# Substitutions in a nanobody against ribonuclease H

The target is a bacterial ribonuclease H: MQKHLSGEDKTTAQAWIDGSSSGNPGLAGAGVIIKKGNEVLGSWQEFLGKTTNNVAEYKSLILAIRKSLELGIKRLVVYTDSELLHRQLTGRYRIRNPRIKELFAKVRELLKDLKDFRIKYIPREQNSEADRLARAARRRR

The starting nanobody, numbered sequentially like the target: QLQLVESGGGLVQAGGSMRLSCAASRNIIGYNIGWHRQAPGKQRELVAKIILGVTDYADSVKGRFTISRDNTKNTVYLQMNSLKVEDTAVYYCAAEDMSTEKYYWGQGTQVTVSS

A model of the two together, with the target as the first chain:
């Protein structure tokens, strides 16, 4: 389901992210797809080594923001099927894990270069392309 | 250091409206930004907060108050409608760095609602 809002949709890019681990911890990968309107601007994946699902989700977000900045994107909406990521980023869940706190700080540092950023929770079936990229990236390269 | 400066407070009749502003010294995306208030003799309480497009409100103000953000001006607003005498308080803007759990506070602005 696509969620475009208001007259800023033409300047706002959309990213779908997923982090996937074969265990918790396990071999993990990140997947990202960035679109603007109907145009795919790119897709990326990254092998993450052995880590947890939540770390993989944060790293997929970091990858998406970095690629967005490289593309000159100033306004970004990110879609995630991770309720935990969404709740932690939006203050519904307290972040207690020191590794996750470190990753959150990196996200906030990257966000300084954007003019707008939103994160939205979506059902898993609406995130299949990012999921495929993330699962494929779990193999070492 | 993140600095926060509130403005827009003052005297208003019950049933009236008022808009508070909180200007931040730098980009506030990724901070949990909110308004708290402290009435005389009472503990400071959360009124409203916003982070990454998600808002939350105290039950006592739901439907009457709206928090919003303009990142191009590094400013957060609190629109207060249908004001009641019980809303009289000093209103503080606050920003939480959730990675360090450090809070940054403004100096506050007085809101007085007269009957």
């Amino acid at each position: 389901m696509q969620k475009h809002l208001s007259g800023e949709d033409k300047t706002t890019a959309q990213a779908w992210i997923d982090g996937s681990s074969s265990g918790n911890p396990g071999l993990a990968g990140a997947g990202v797809i960035i679109k603007k309107g109907n145009e795919v601007l790119g897709s990326w994946q990254e092998f993450l080594g052995k880590t947890t699902n939540n770390v993989a989700e944060y790293k997929s977000l970091i990858l998406a923001i970095r690629k967005s900045l490289e593309l000159g994107i100033k306004r970004l909406v990110v879609y995630t099927d991770s309720e935990l990521l969404h709740r932690q980023l939006t203050g519904r869940y307290r972040i207690r894990n020191p590794r996750i706190k470190e990753l959150f700080a990196k996200v906030r540092e990257l966000l300084k270069d954007l003019k707008d950023f939103r994160i939205k929770y979506i059902p898993r079936e609406q995130n299949s392309e990012a999921d495929r990229l993330a699962r494929a990236a779990r193999r070492r390269r | 250091q993140l600095q926060l400066v509130e403005s827009g407070g003052g005297l208003v009749q019950a049933g009236g409206s008022m808009r508070l502003s909180c200007a931040a010294s730098r980009n506030i995306i990724g901070y949990n930004i909110g308004w708290h208030r402290q009435a005389p003799g009472k503990q400071r309480e959360l009124v409203a907060k916003i982070i990454l497009g998600v808002t939350d409100y105290a039950d006592s103000v739901k439907g009457r108050f709206t928090i919003s953000r303009d990142n191009t001006k590094n400013t957060v607003y609190l629109q207060m409608n249908s004001l009641k005498v019980e809303d009289t308080a000093v209103y503080y803007c606050a920003a939480e760095d959730m990675s360090t759990e450090k809070y940054y506070w403004g100096q506050g602005t007085q809101v007085t609602v007269s009957s």

All structures and outcomes here are computed predictions, with no binding measurements behind them.

## L to I at position 52

In the starting nanobody, the first working design, L52 of CDR2 rests against target L89, F117 and I119. With isoleucine, the candidate likely ranks far below the working design as a binder. No reliable pose emerges, which suggests that this hydrophobic site tolerates branching near the backbone poorly. Leucine stays.

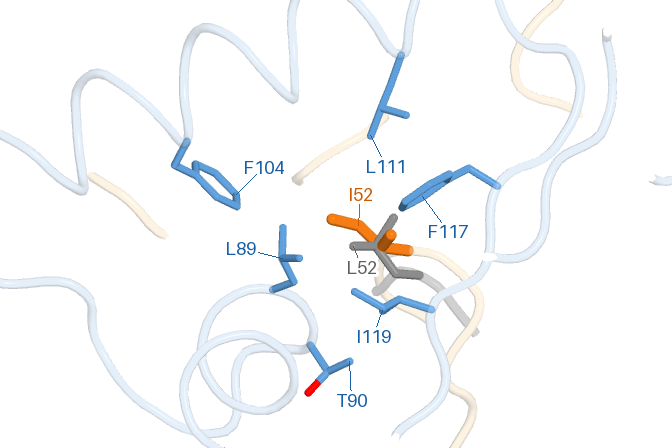
L (gray) to I (orange) at position 52, with target residues in blue, including L89, F117 and I119. The close-ups each come from a single predicted structure, whose polar contacts are dashed; the text counts only contacts that most of the models share.

## V to W at position 54

The binder's V54 lies against target T90. With tryptophan, binding is likely looser. The candidate cannot be placed with confidence, perhaps because the indole needs too much room, and valine stays.

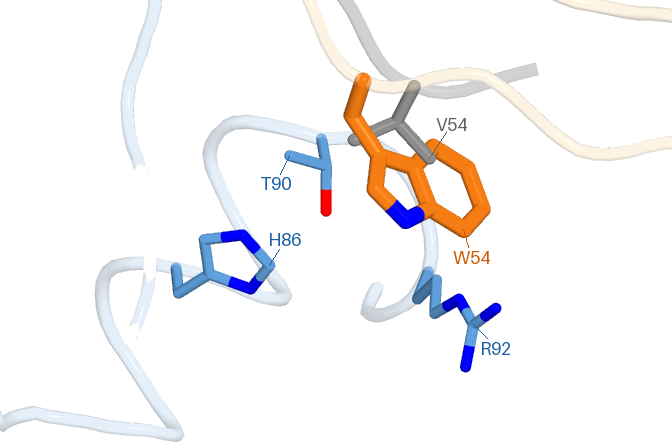
V to W at position 54, with target H86, T90 and R92.

## R to A at position 26

R26 of CDR1 sits near another positive charge, target K112. Alanine is predicted to leave the complex about as stable. It makes no lasting contact, and binder N27, T55 and S99 lose hydrogen bonds to the target, possibly offsetting any relief of repulsion. Arginine stays.

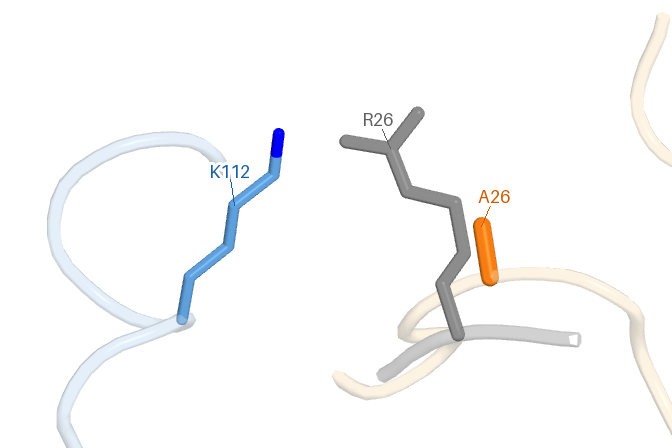
R to A at position 26, with target K112.

## N to V at position 27 and V to L at position 54

Binder N27 hydrogen-bonds to the backbone of target K112, while V54 meets target T90. With both substitutions in place, predicted binding falls sharply. The pose is uncertain, and neither substitution can be blamed alone. Both are dropped.

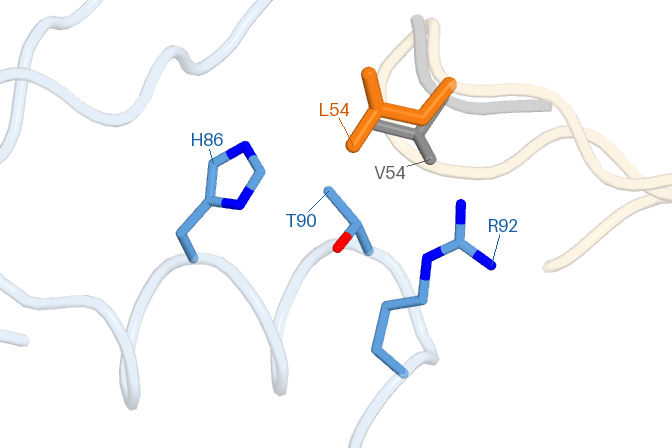
V to L at position 54, overlaid on the earlier pose, with target H86, T90 and R92.

## V to S at position 54 and E to Y at position 101

Binder V54 touches target T90, and E101 of CDR3 forms a salt bridge with target R94. With serine and tyrosine, the candidate likely ranks above the working design, and replaces it.

S54 still meets T90, while Y101 lies against R94 and hydrogen-bonds to the backbone of target I95. Binder R26 is no longer near target K112, and binder N27 and T55 lose hydrogen bonds. The gain cannot be assigned to either substitution alone.

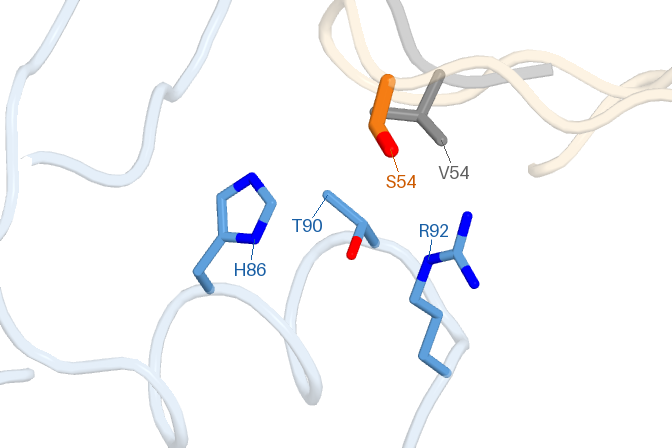
V to S at position 54, with target H86, T90 and R92.

## Y to G at position 101

Binder Y101 engages target R94 and I95. With glycine, binding is likely much looser. No persistent contact remains here, suggesting that the position needs a side chain able to reach this target loop. Tyrosine stays.

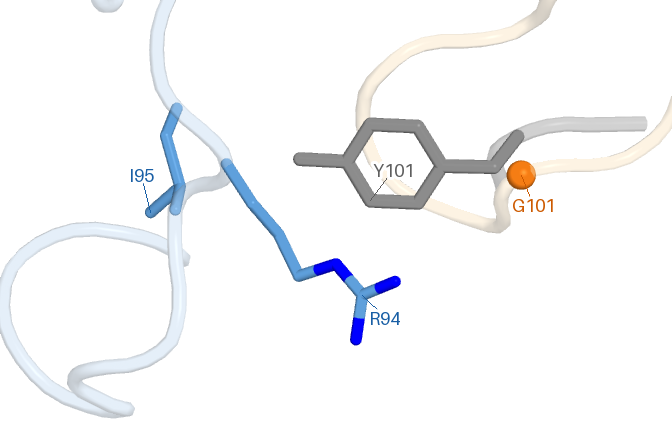
Y to G at position 101, with target R94 and I95.

## L to K at position 52

Binder L52 contacts target L89, F117 and I119, and shares a backbone hydrogen bond with I119. Lysine is predicted to destabilize the complex greatly. No dependable pose results, plausibly because burying a charge among nonpolar residues is costly. Leucine stays.

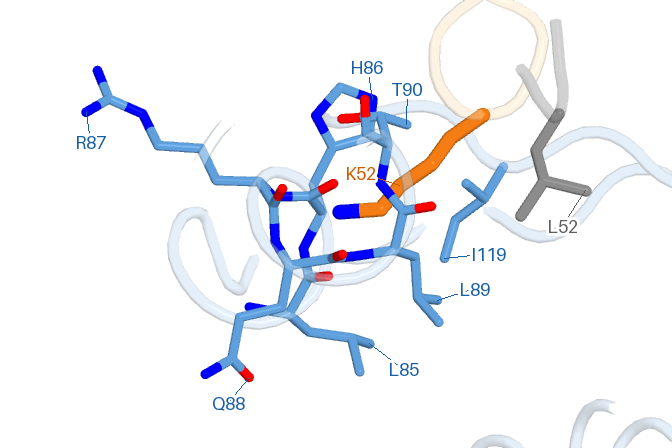
L to K at position 52, overlaid on the earlier pose, with target L89, T90 and I119.

## G to T at position 53

Binder G53 only grazes target R118. With threonine in place, predicted binding falls steeply. The placement becomes uncertain; CDR2 may need glycine's small size or backbone freedom here. Glycine stays.

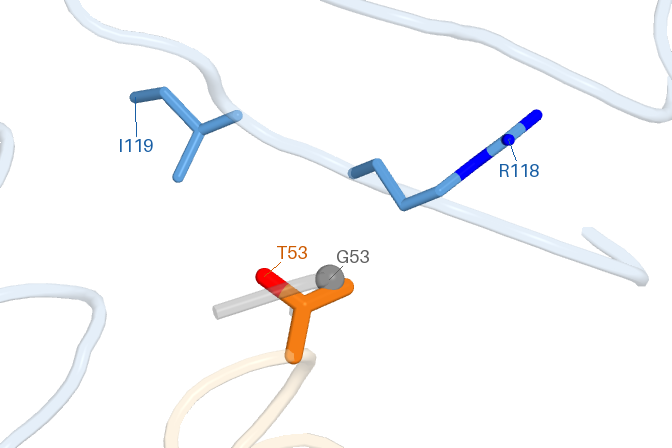
G to T at position 53, with target R118 and I119.

## T to W at position 55

Binder T55 has marginal contact with target R92. With tryptophan, the candidate likely ranks below the working design. The indole gains contact with target R118, so the contacts do not explain the loss. Threonine stays.

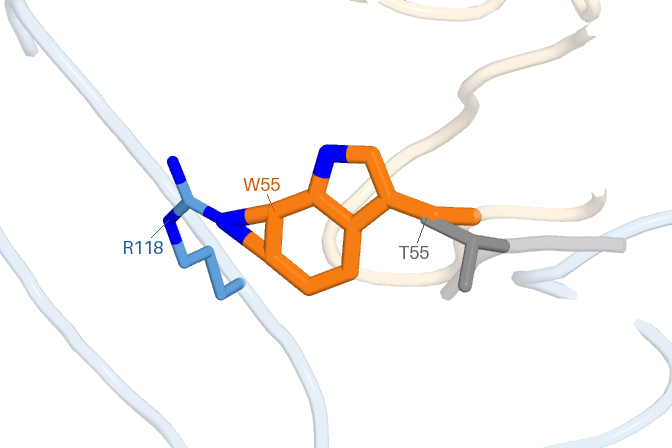
T to W at position 55, with target R118.

## Y to R at position 101

Binder Y101 lies along target R94 and bonds to the I95 backbone. With arginine, binding is likely far looser. R101 only brushes R94, probably because the like charges repel, and a new contact between binder N27 and target K112 does not compensate. Tyrosine stays.

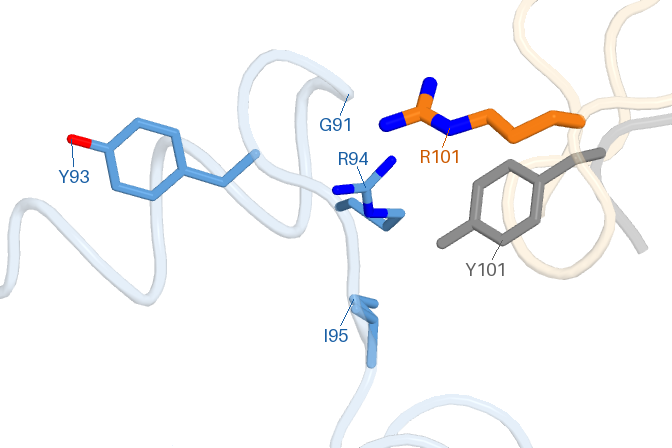
Y to R at position 101, with target Y93, R94 and I95.

## G to A at position 30

G30 of CDR1 has no consistent target contact. Alanine is predicted to stabilize the complex. It meets target R108, while framework T72 gains contact with target K115. The methyl group may fill a small gap or steady the loop, and A30 joins the working design.

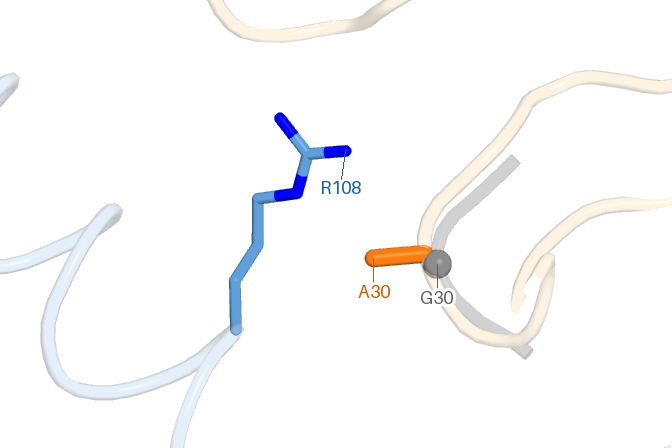
G to A at position 30, with target R108.

## E to F at position 96

E96 of CDR3 just reaches target R94. With phenylalanine in place, predicted binding stays about level. The ring finds no lasting partner, suggesting that this position contributes little. Glutamate stays.

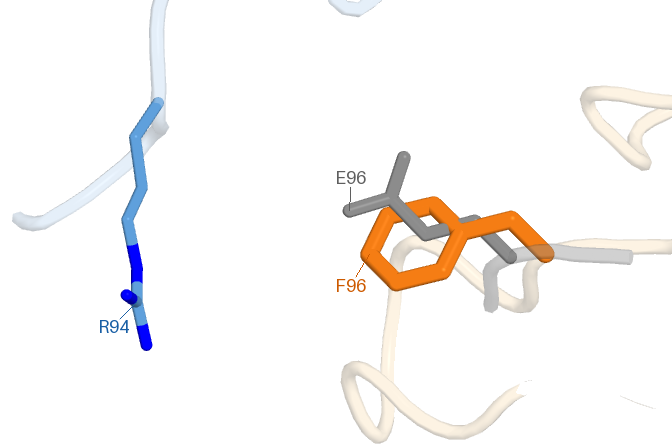
E to F at position 96, with target R94.

## T to V at position 55

Binder T55 skims target R92. With valine, the candidate likely ranks alongside the working design. V55 holds no regular contact, so the hydroxyl appears dispensable when size is preserved. Threonine stays.

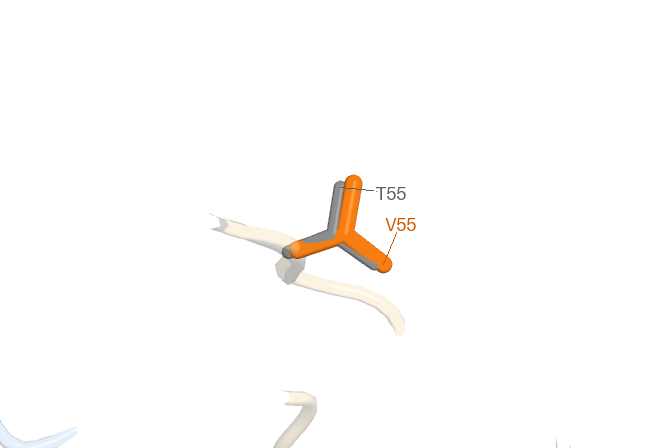
T to V at position 55, with no target residue near enough to draw.

## I to W at position 51

I51 of CDR2 rests on target T90. With tryptophan, binding is likely much looser. W51 reaches target T90 and R92, but the pose shifts: binder S54 loses both those partners, and binder M98 trades target F104 for G91. Framework N71 gains a backbone hydrogen bond with target K115. The bulky ring seems to displace more useful contacts than it adds, and isoleucine stays.

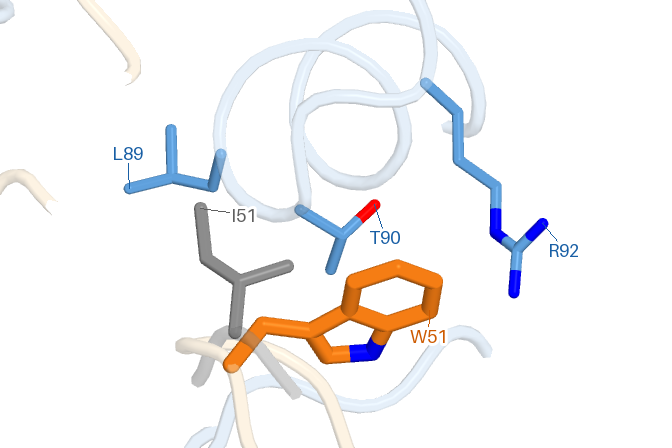
I to W at position 51, with target L89, T90 and R92.

## S to L at position 99

S99 of CDR3 hydrogen-bonds to target R108. Leucine is expected to stabilize the complex. It lies across target K101, F104, A105 and R108 on one face of a helix. Covering this surface, including the aliphatic stems of lysine and arginine, probably outweighs the lost hydrogen bond. L99 joins the working design.

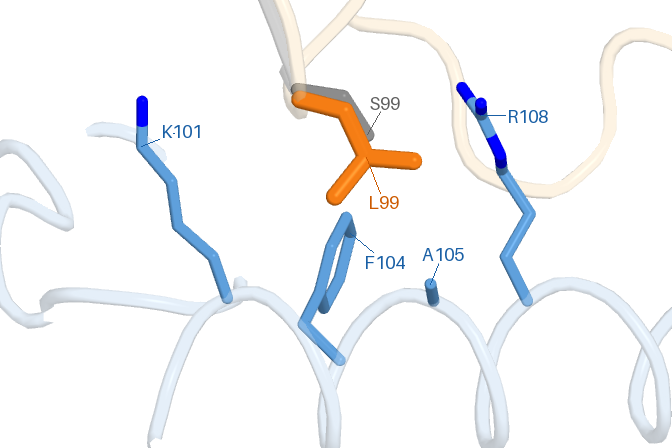
S to L at position 99, with target K101, F104, A105 and R108.

## S to G at position 54

Binder S54 touches target T90 and hydrogen-bonds to R92. With glycine in place, predicted binding falls. G54 scarcely reaches T90, the R92 bond disappears, and framework N71 loses its bond to the backbone of target K115. Serine apparently supplies useful polarity with little bulk, and it stays.

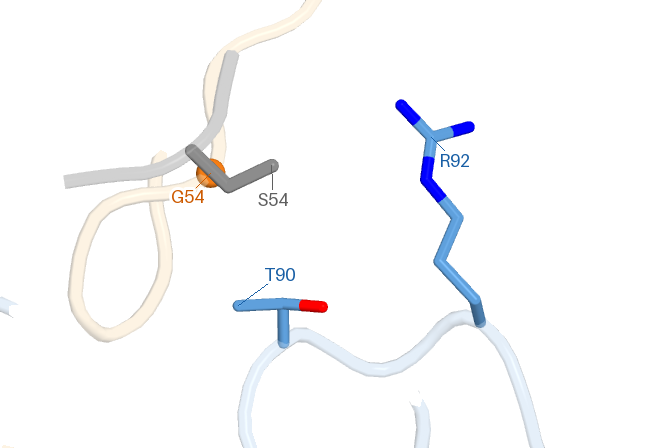
S to G at position 54, with target T90 and R92.

## Y to E at position 101

Binder Y101, in contact with target R94 and I95, reverts to its starting identity. With glutamate, the candidate likely ranks alongside the working design. E101 lies against R94 and forms salt bridges with target R94 and R96, so charge pairing seems a fair exchange for tyrosine's contacts. This hints that S54 mattered in the earlier paired substitution, although the background has since changed. Tyrosine stays.

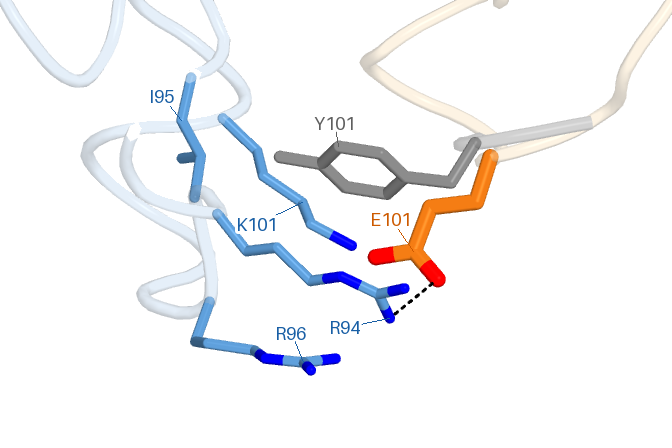
Y to E at position 101, with target R94, I95 and R96.

## L to F at position 52

Binder L52 now contacts target L89 and F117 and bonds to the I119 backbone. With phenylalanine, binding is likely tighter. F52 preserves these contacts and adds target F104 and L111, although binder N27 leaves target K112. The larger ring probably fills the hydrophobic site more completely, and it is kept.

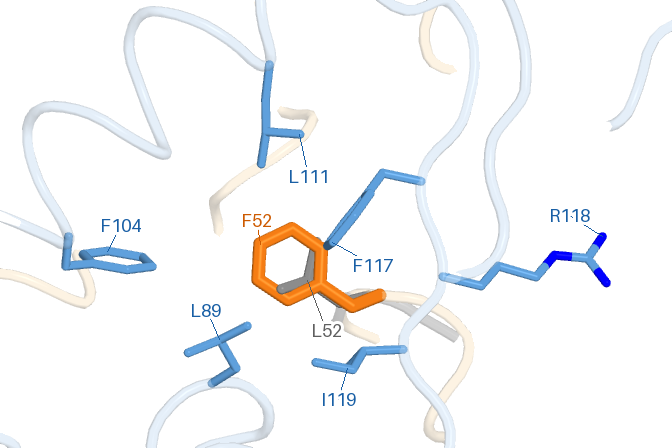
L to F at position 52, with target L89, F104, L111, F117 and I119.

## The final design and what the target favors

The best design overall: QLQLVESGGGLVQAGGSMRLSCAASRNIIAYNIGWHRQAPGKQRELVAKIIFGSTDYADSVKGRFTISRDNTKNTVYLQMNSLKVEDTAVYYCAAEDMLTYKYYWGQGTQVTVSS

It carries A30, F52, S54, L99 and Y101, and is predicted to bind far better than the starting nanobody, through a confidently modelled interface.

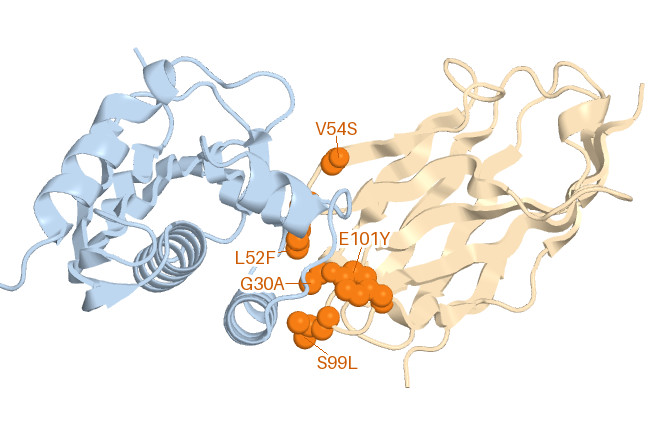
The final complex, with the target pale blue, the binder pale orange and the substituted side chains as orange spheres.

The predictions favor a hydrophobic center: phenylalanine at binder position 52, among target L89, F104, L111 and F117, and leucine at 99, along the helix bearing F104. Binder I29, I51 and M98 add nonpolar contacts, and a small alanine suits position 30, against target R108.

Around this center, they favor partners for the target's arginines: a small polar serine at 54 for R92, and tyrosine or glutamate at 101 for R94. Binder D56 and D97 form modelled salt bridges with target R92 and R108 respectively, though neither is tested by substitution.

They disfavor isoleucine or lysine at 52, threonine in place of G53, tryptophan at 51, 54 or 55, and glycine or arginine at 101. Added bulk appears to help only where the target has room and a matching surface for it.